# Designing a minibinder against a ParD family antitoxin

Our target was a type II toxin-antitoxin system ParD family antitoxin from a Planctomycetaceae bacterium.

Target sequence: MTITVPPEFAQFVAERIASGRFRSEEDALTEALDLLRRREQKLEALRAEIQIGLDAIEAGRIHPFDAEDIIRRGRERLSGQSSADA

Starting binder: SMKKAALKALEKGLLEGIDKIADFLKEALGPKMAKKVEEMRAFLKSEARKFAGRIDEEIDEMSDEEFGQALLATSVHFRAKSLEQVNALIDEAQ

Every structure and binding effect I describe here was predicted by computer, and none was measured.

## The binder's third helix

Let's begin with R79Q. Arg79, in the binder's third helix, lay against the target's loop at His63, Pro64 and Phe65, close to the like charge of target Arg73. The binder bearing this mutation was predicted to outperform the starting one, and it became the working design. Gln79 kept those loop contacts, added target Ile62 and Ile70, and hydrogen-bonded to Asp69 and the backbone of Asp66. A shorter side chain without the positive charge probably suited this spot better.

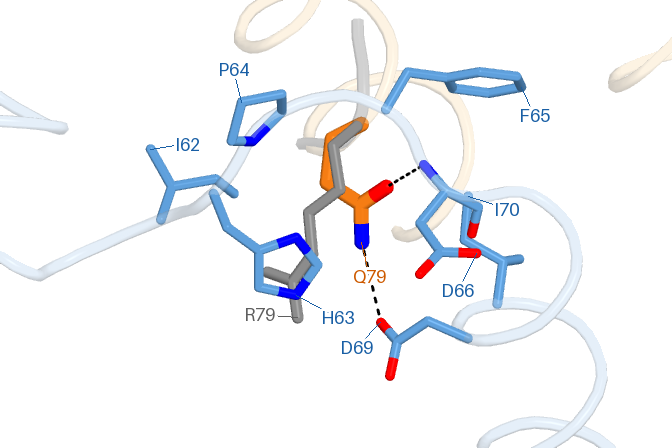
R79Q beside target residues Ile62 to Asp66, Asp69 and Ile70, with the old side chain in gray, the new one in orange and the target's residues in blue. Only one of the repeated predictions is pictured each time, with dashes for its possible hydrogen bonds; the discussion ignores those that don't recur across predictions.

Next came E66R, in the same helix, where the binder's Glu66 formed a salt bridge with target Arg47. The computed verdict was a loss, so we kept the glutamate. Arg66 found no lasting partner, and other binder contacts with target Leu46 and Leu54 disappeared. Reversing the charge likely turned an attraction into a repulsion.

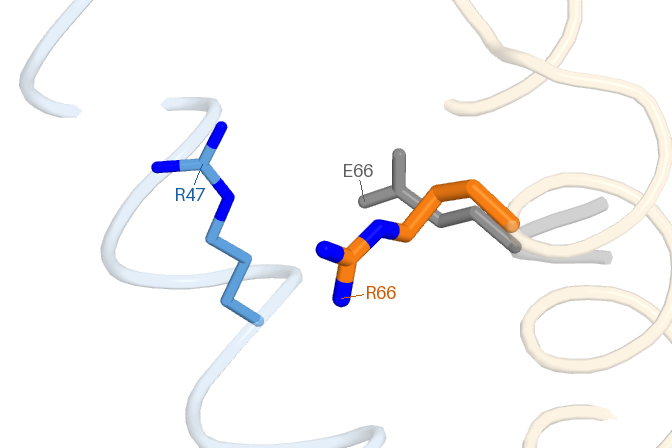
E66R beside target Arg47.

## Around the nonpolar contacts

A28Q took us to the binder's first helix, where Ala28 only grazed target Leu78. Applied to the working design, it was predicted to be binding-neutral and was set aside. Gln28 did settle against Leu78, but binder Leu29 and Ile90 already covered that residue, perhaps leaving little to gain.

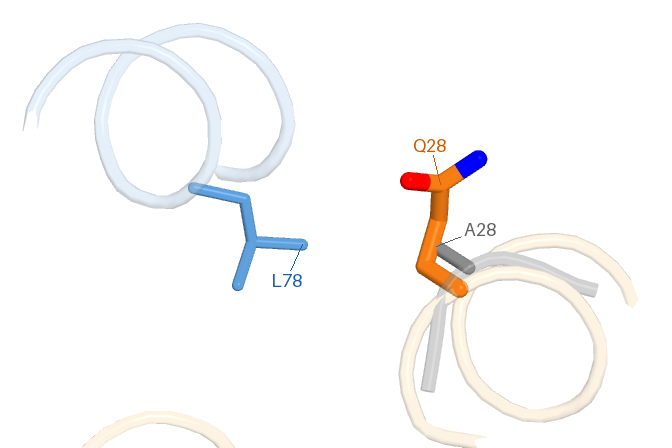
A28Q beside target Leu78.

In the second helix, Glu58 rested against target Leu43 and Leu46. What we modeled here was E58G, and it appeared to leave binding unaffected, so Glu58 stayed. Glycine merely brushed Leu43, while binder Glu61 gained a hydrogen bond with target Arg47 involving the backbone. I would infer that glutamate had been contributing little against these two leucines.

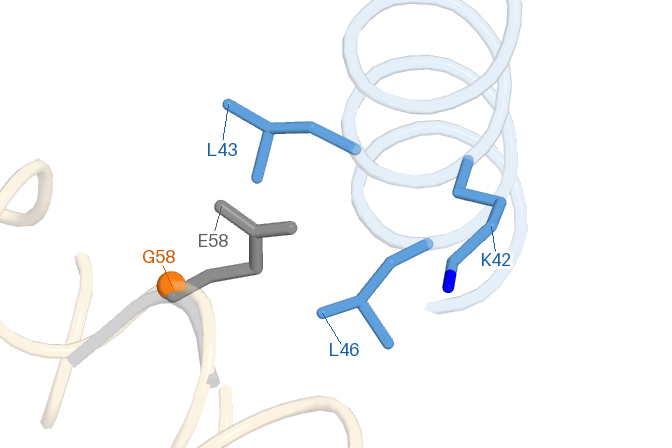
E58G with target Lys42, Leu43 and Leu46.

H77F replaced a third-helix histidine that had no consistent contact with the target at this stage. This candidate was predicted to preserve affinity, and we did not keep it. Phe77 reached target Glu49 and Gly53, but binder Phe51 lost its contact with Glu49. One ring may simply have taken over from another.

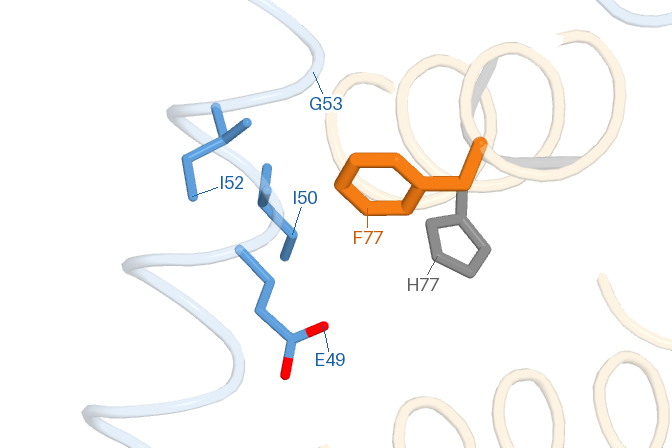
H77F with target Glu49, Ile50, Ile52 and Gly53.

Further along that helix, L83M changed a leucine lying against target Ile70 and Arg73. Introduced into this binder, it was a neutral change for predicted binding, and Leu83 remained. Methionine touched the same two residues, which suggested that either nonpolar side chain could do the job.

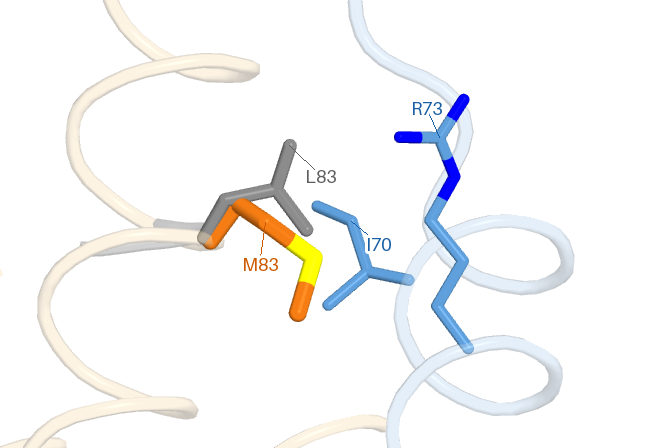
L83M with target Ile70 and Arg73.

Back in the first helix, F24W enlarged a ring that sat against target Ile71, Gly74 and Arg75. In the predictions, the tryptophan binder performed like the working design, so we left it behind. Trp24 added target Leu78, and binder Lys20 formed a salt bridge with target Glu68. The contacts alone did not explain why these additions brought no gain.

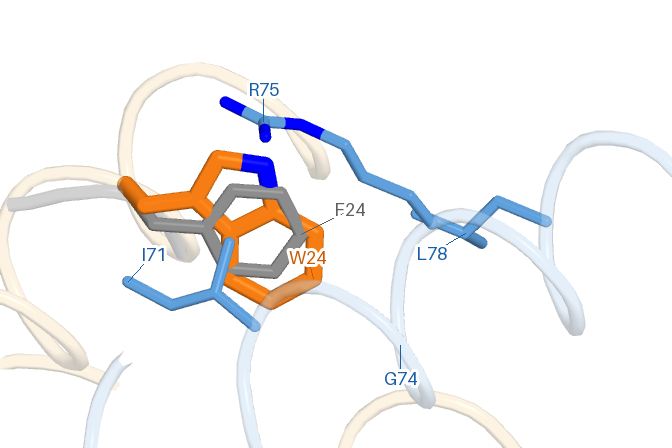
F24W with target Ile71, Gly74, Arg75 and Leu78.

Then we had L14I, at a first-helix leucine touching Phe65 in the target's loop. The computed verdict was neutral, and Leu14 stayed. Isoleucine met the same ring, so the exact branching of the side chain seemed unimportant.

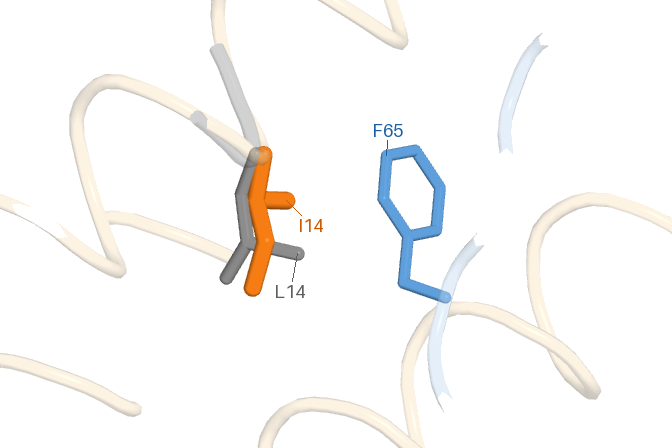
L14I beside target Phe65.

## Facing the target's helices

A73S added a hydroxyl to a small third-helix residue that touched target Ile50. Applied to the working design, it was predicted to favor binding, and we carried it forward alongside R79Q. Ser73 kept that contact, reached target Leu54 and hydrogen-bonded to the backbone of Ile50, while binder Val76 came against target Gly53. Serine was probably small enough to fit between the closely spaced helices while supplying a bond that alanine's methyl group could not.

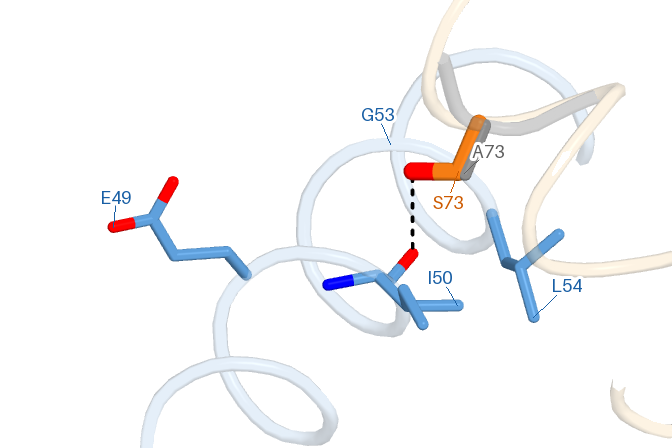
A73S with target Glu49, Ile50, Gly53 and Leu54.

The binder's Glu57, in the second helix, made a salt bridge with target Lys42. We modeled E57I, and it appeared to have no appreciable effect on binding, so we retained the glutamate. Ile57 made no persistent contact at all. That salt bridge was apparently dispensable, perhaps because water competed for both charges.

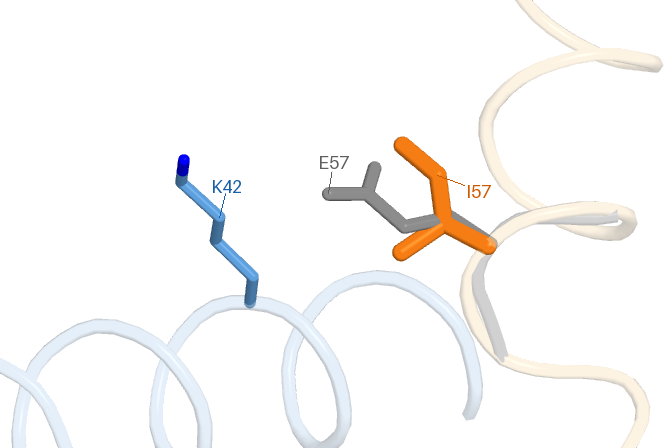
E57I beside target Lys42.

F24I returned us to the first-helix ring against target Ile71, Gly74 and Arg75. The calculations classed this candidate as affinity-preserving, and it was not adopted. Of those three partners, Ile24 held only Ile71, which binder Lys20 now touched too. With phenylalanine, tryptophan and isoleucine faring alike, the position seemed tolerant of nonpolar side chains of quite different sizes.

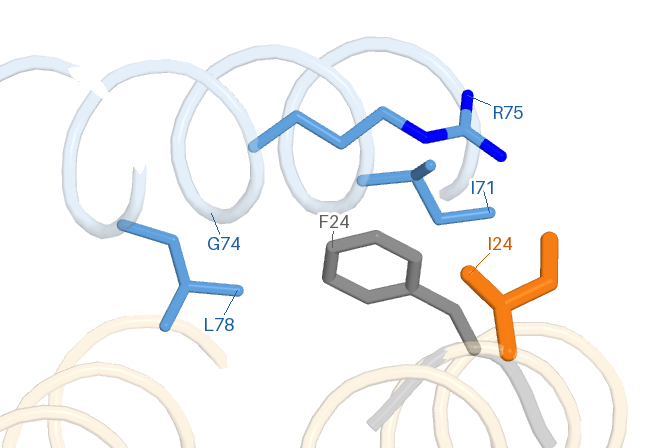
F24I with target Ile71, Gly74, Arg75 and Leu78.

## The Arg39 to Leu46 patch and the target's loop

Now consider a pair in the binder's second helix, E58F/E61D. Glu58 lay against target Leu43 and Leu46, while Glu61 touched Leu43 and had a backbone-mediated hydrogen bond with Arg47. Introduced together, the mutations were a predicted improvement for binding, and both joined the working design.

Phe58 spread across target Arg39, Lys42, Leu43 and Leu46. Asp61 kept its predecessor's contacts and added a salt bridge with Arg39. Remember that arginine and lysine have long hydrocarbon stems, so with two leucines they can offer a broad surface for a ring. Either the ring or the salt bridge could have helped, and this candidate could not separate them.

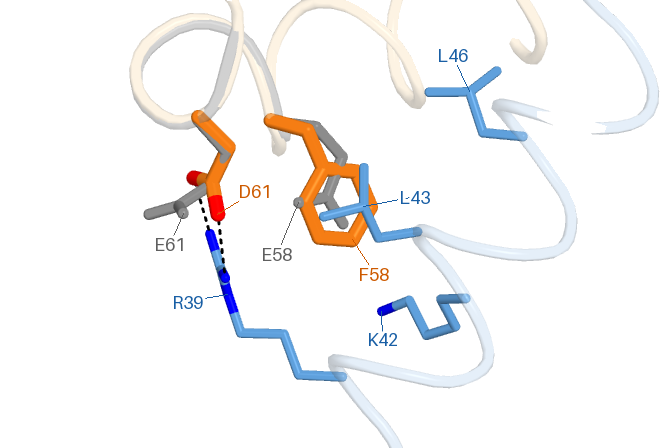
E58F/E61D with target Arg39, Lys42, Leu43 and Leu46.

F58L then exchanged that ring, with its four target partners, for leucine. The resulting binder was predicted to underperform the working design, so Phe58 stayed. Leu58 held target Lys42, Leu43 and Leu46 but missed Arg39, and the hydrogen bonds from binder Asp61 and His77 to target Arg47 and Glu49 were lost. Because Asp61 was present in both designs, this suggested that the ring itself mattered, probably through its reach.

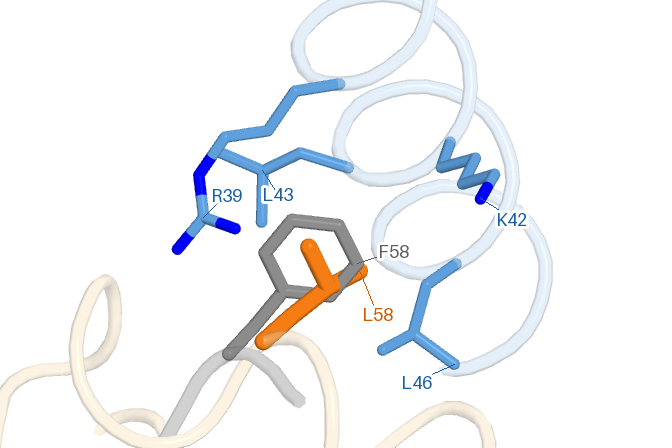
F58L with target Arg39, Lys42, Leu43 and Leu46.

Q79E revisited the binder's glutamine that lay along the target's loop and hydrogen-bonded to Asp69 and the Asp66 backbone. The computed verdict was neutral, and we kept Gln79. Glu79 preserved the packing and the backbone bond, but lost the bond to Asp69 and sat near its like charge. So the earlier gain over arginine probably owed more to shape, or to removing the positive charge, than to that particular bond.

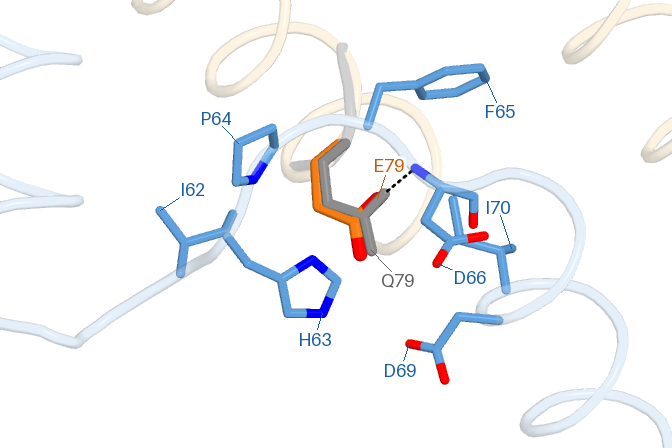
Q79E with target Ile62 to Asp66, Asp69 and Ile70.

With F58V, valine replaced the binder's ring spanning target Arg39, Lys42, Leu43 and Leu46. Applied to the working design, it was predicted to disfavor binding and was dropped. Val58 touched only Leu43, and binder Asp61 lost its contacts with target Leu43 and Arg47. Binder Met62 picked up Leu46, evidently without making up the difference. As with leucine, being nonpolar did not seem enough to replace the broad ring.

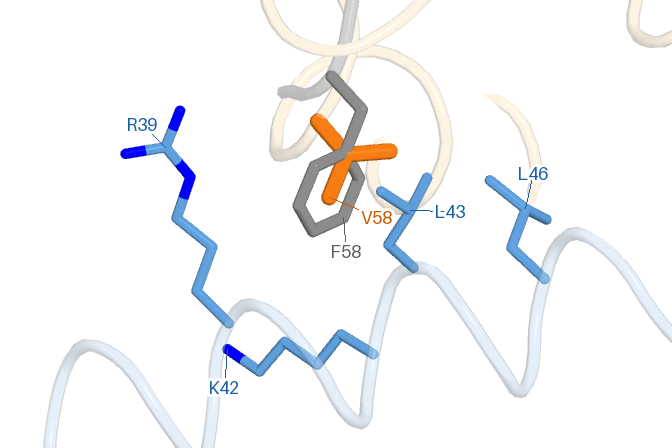
F58V with target Arg39, Lys42, Leu43 and Leu46.

## Around the target's Phe65 and Glu49

F78I/Q79E changed two neighbors in the binder's third helix. Phe78 only skimmed target Phe65, while Gln79 made its loop contacts and two hydrogen bonds. When modeled, the pair appeared to leave binding unaffected, and neither mutation was kept. Ile78 made fuller contact with Phe65, and Glu79 again gave up the bond to target Asp69. Since Q79E alone had also been neutral, the isoleucine seemed to add little.

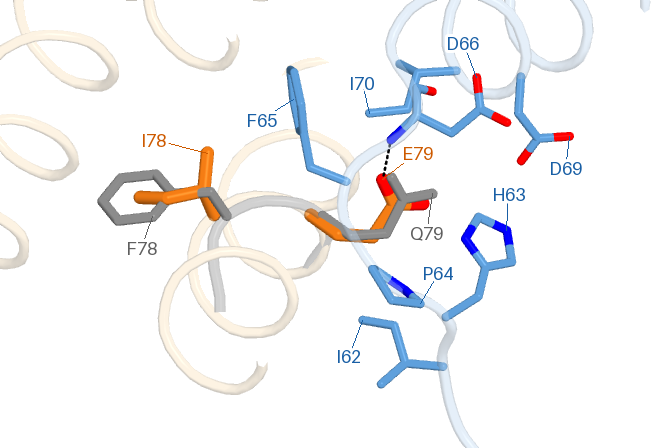
F78I/Q79E with target Ile62 to Asp66, Asp69 and Ile70.

In F51R/V86L, the old residues were second-helix Phe51, against target Leu46 and Glu49, and third-helix Val86, against target Ile70. This candidate came out as affinity-preserving in the predictions, and the working design stood. Arg51 traded its packing for a salt bridge with Glu49, and Leu86 added target Gly74, while binder Phe58 lost touch with Leu46. Gains and losses may have canceled, but neither mutation was tried alone.

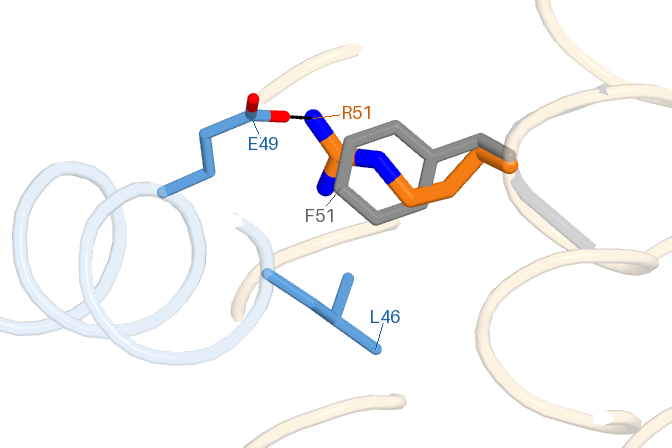
F51R/V86L with target Leu46 and Glu49.

Nearby in the second helix, R54K replaced an arginine that leaned on target Leu46 and formed a salt bridge with Glu49. It was computed to be a neutral change for binding, so Arg54 remained. Lysine reproduced both interactions, although binder Phe51 slipped off Leu46. A long stem with a positive tip seemed sufficient here.

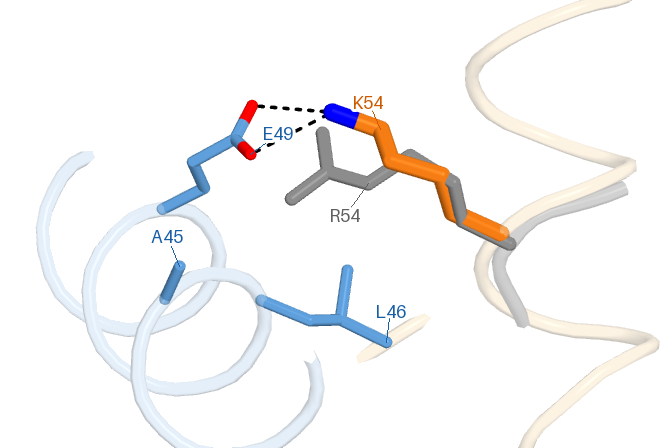
R54K with target Ala45, Leu46 and Glu49.

L14I/I18F altered two first-helix residues, Leu14, which rested against target Phe65, and Ile18, which hardly reached it. The binder bearing both was predicted to perform like the working design, and we passed over it. Both new side chains contacted Phe65, while binder Phe51 and Ser73 lost target Leu46 and Leu54, respectively. L14I had been neutral in an earlier background, so the added ring probably offered little to an already well-surrounded Phe65.

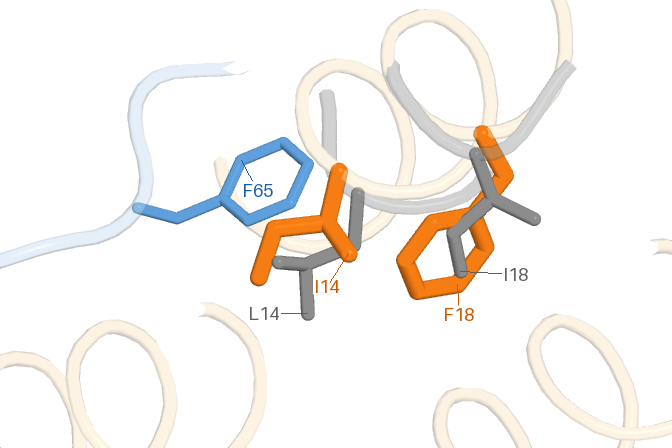
L14I/I18F beside target Phe65.

## The interface as a whole

The best design, then, carried E58F/E61D/A73S/Q79R's reverse, that is, Phe58, Asp61, Ser73 and Gln79 in place of the starting residues. It was predicted to bind far better than the starting binder, with a confidently modeled interface.

Final binder: SMKKAALKALEKGLLEGIDKIADFLKEALGPKMAKKVEEMRAFLKSEARKFAGRIDEFIDDMSDEEFGQALLSTSVHFQAKSLEQVNALIDEAQ

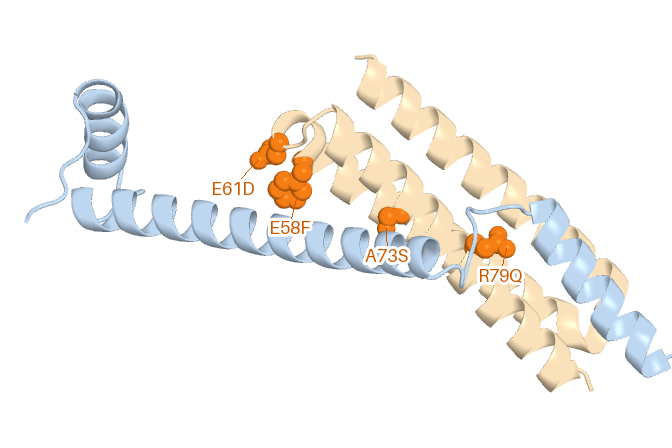
The whole final complex, with the target in pale blue, the binder in pale orange and the side chains that differ from the start as orange spheres.

So what did this target want? The predictions favored a broad aromatic ring at binder position 58, across target Arg39, Lys42, Leu43 and Leu46, accompanied by Asp61, whose own contribution was never isolated. They favored an acid at 66, facing target Arg47, and a small hydrogen-bonding serine at 73, against target Ile50. At 79, glutamine or glutamate suited the target's loop.

Around those positions lay a largely nonpolar surface. Binder Leu14 and Ile21 met target Phe65, Phe24 covered Ile71, Val76 met Ile57 and Ile62, Leu83 and Val86 met Ile70, and Leu29 and Ile90 met Leu78. Positions 14, 24 and 83 accepted other nonpolar residues, and position 54 accepted either arginine or lysine opposite target Glu49. Other contacts, including binder Ser75's hydrogen bonds to the backbone of target Phe65, were never probed by mutation.

The predictions argued against arginine at binder position 66 or 79, and against shrinking Phe58 to leucine or valine. They also gave little reason to add contacts for their own sake, since extra packing on target Phe65 or Leu78 left computed binding about where it had been.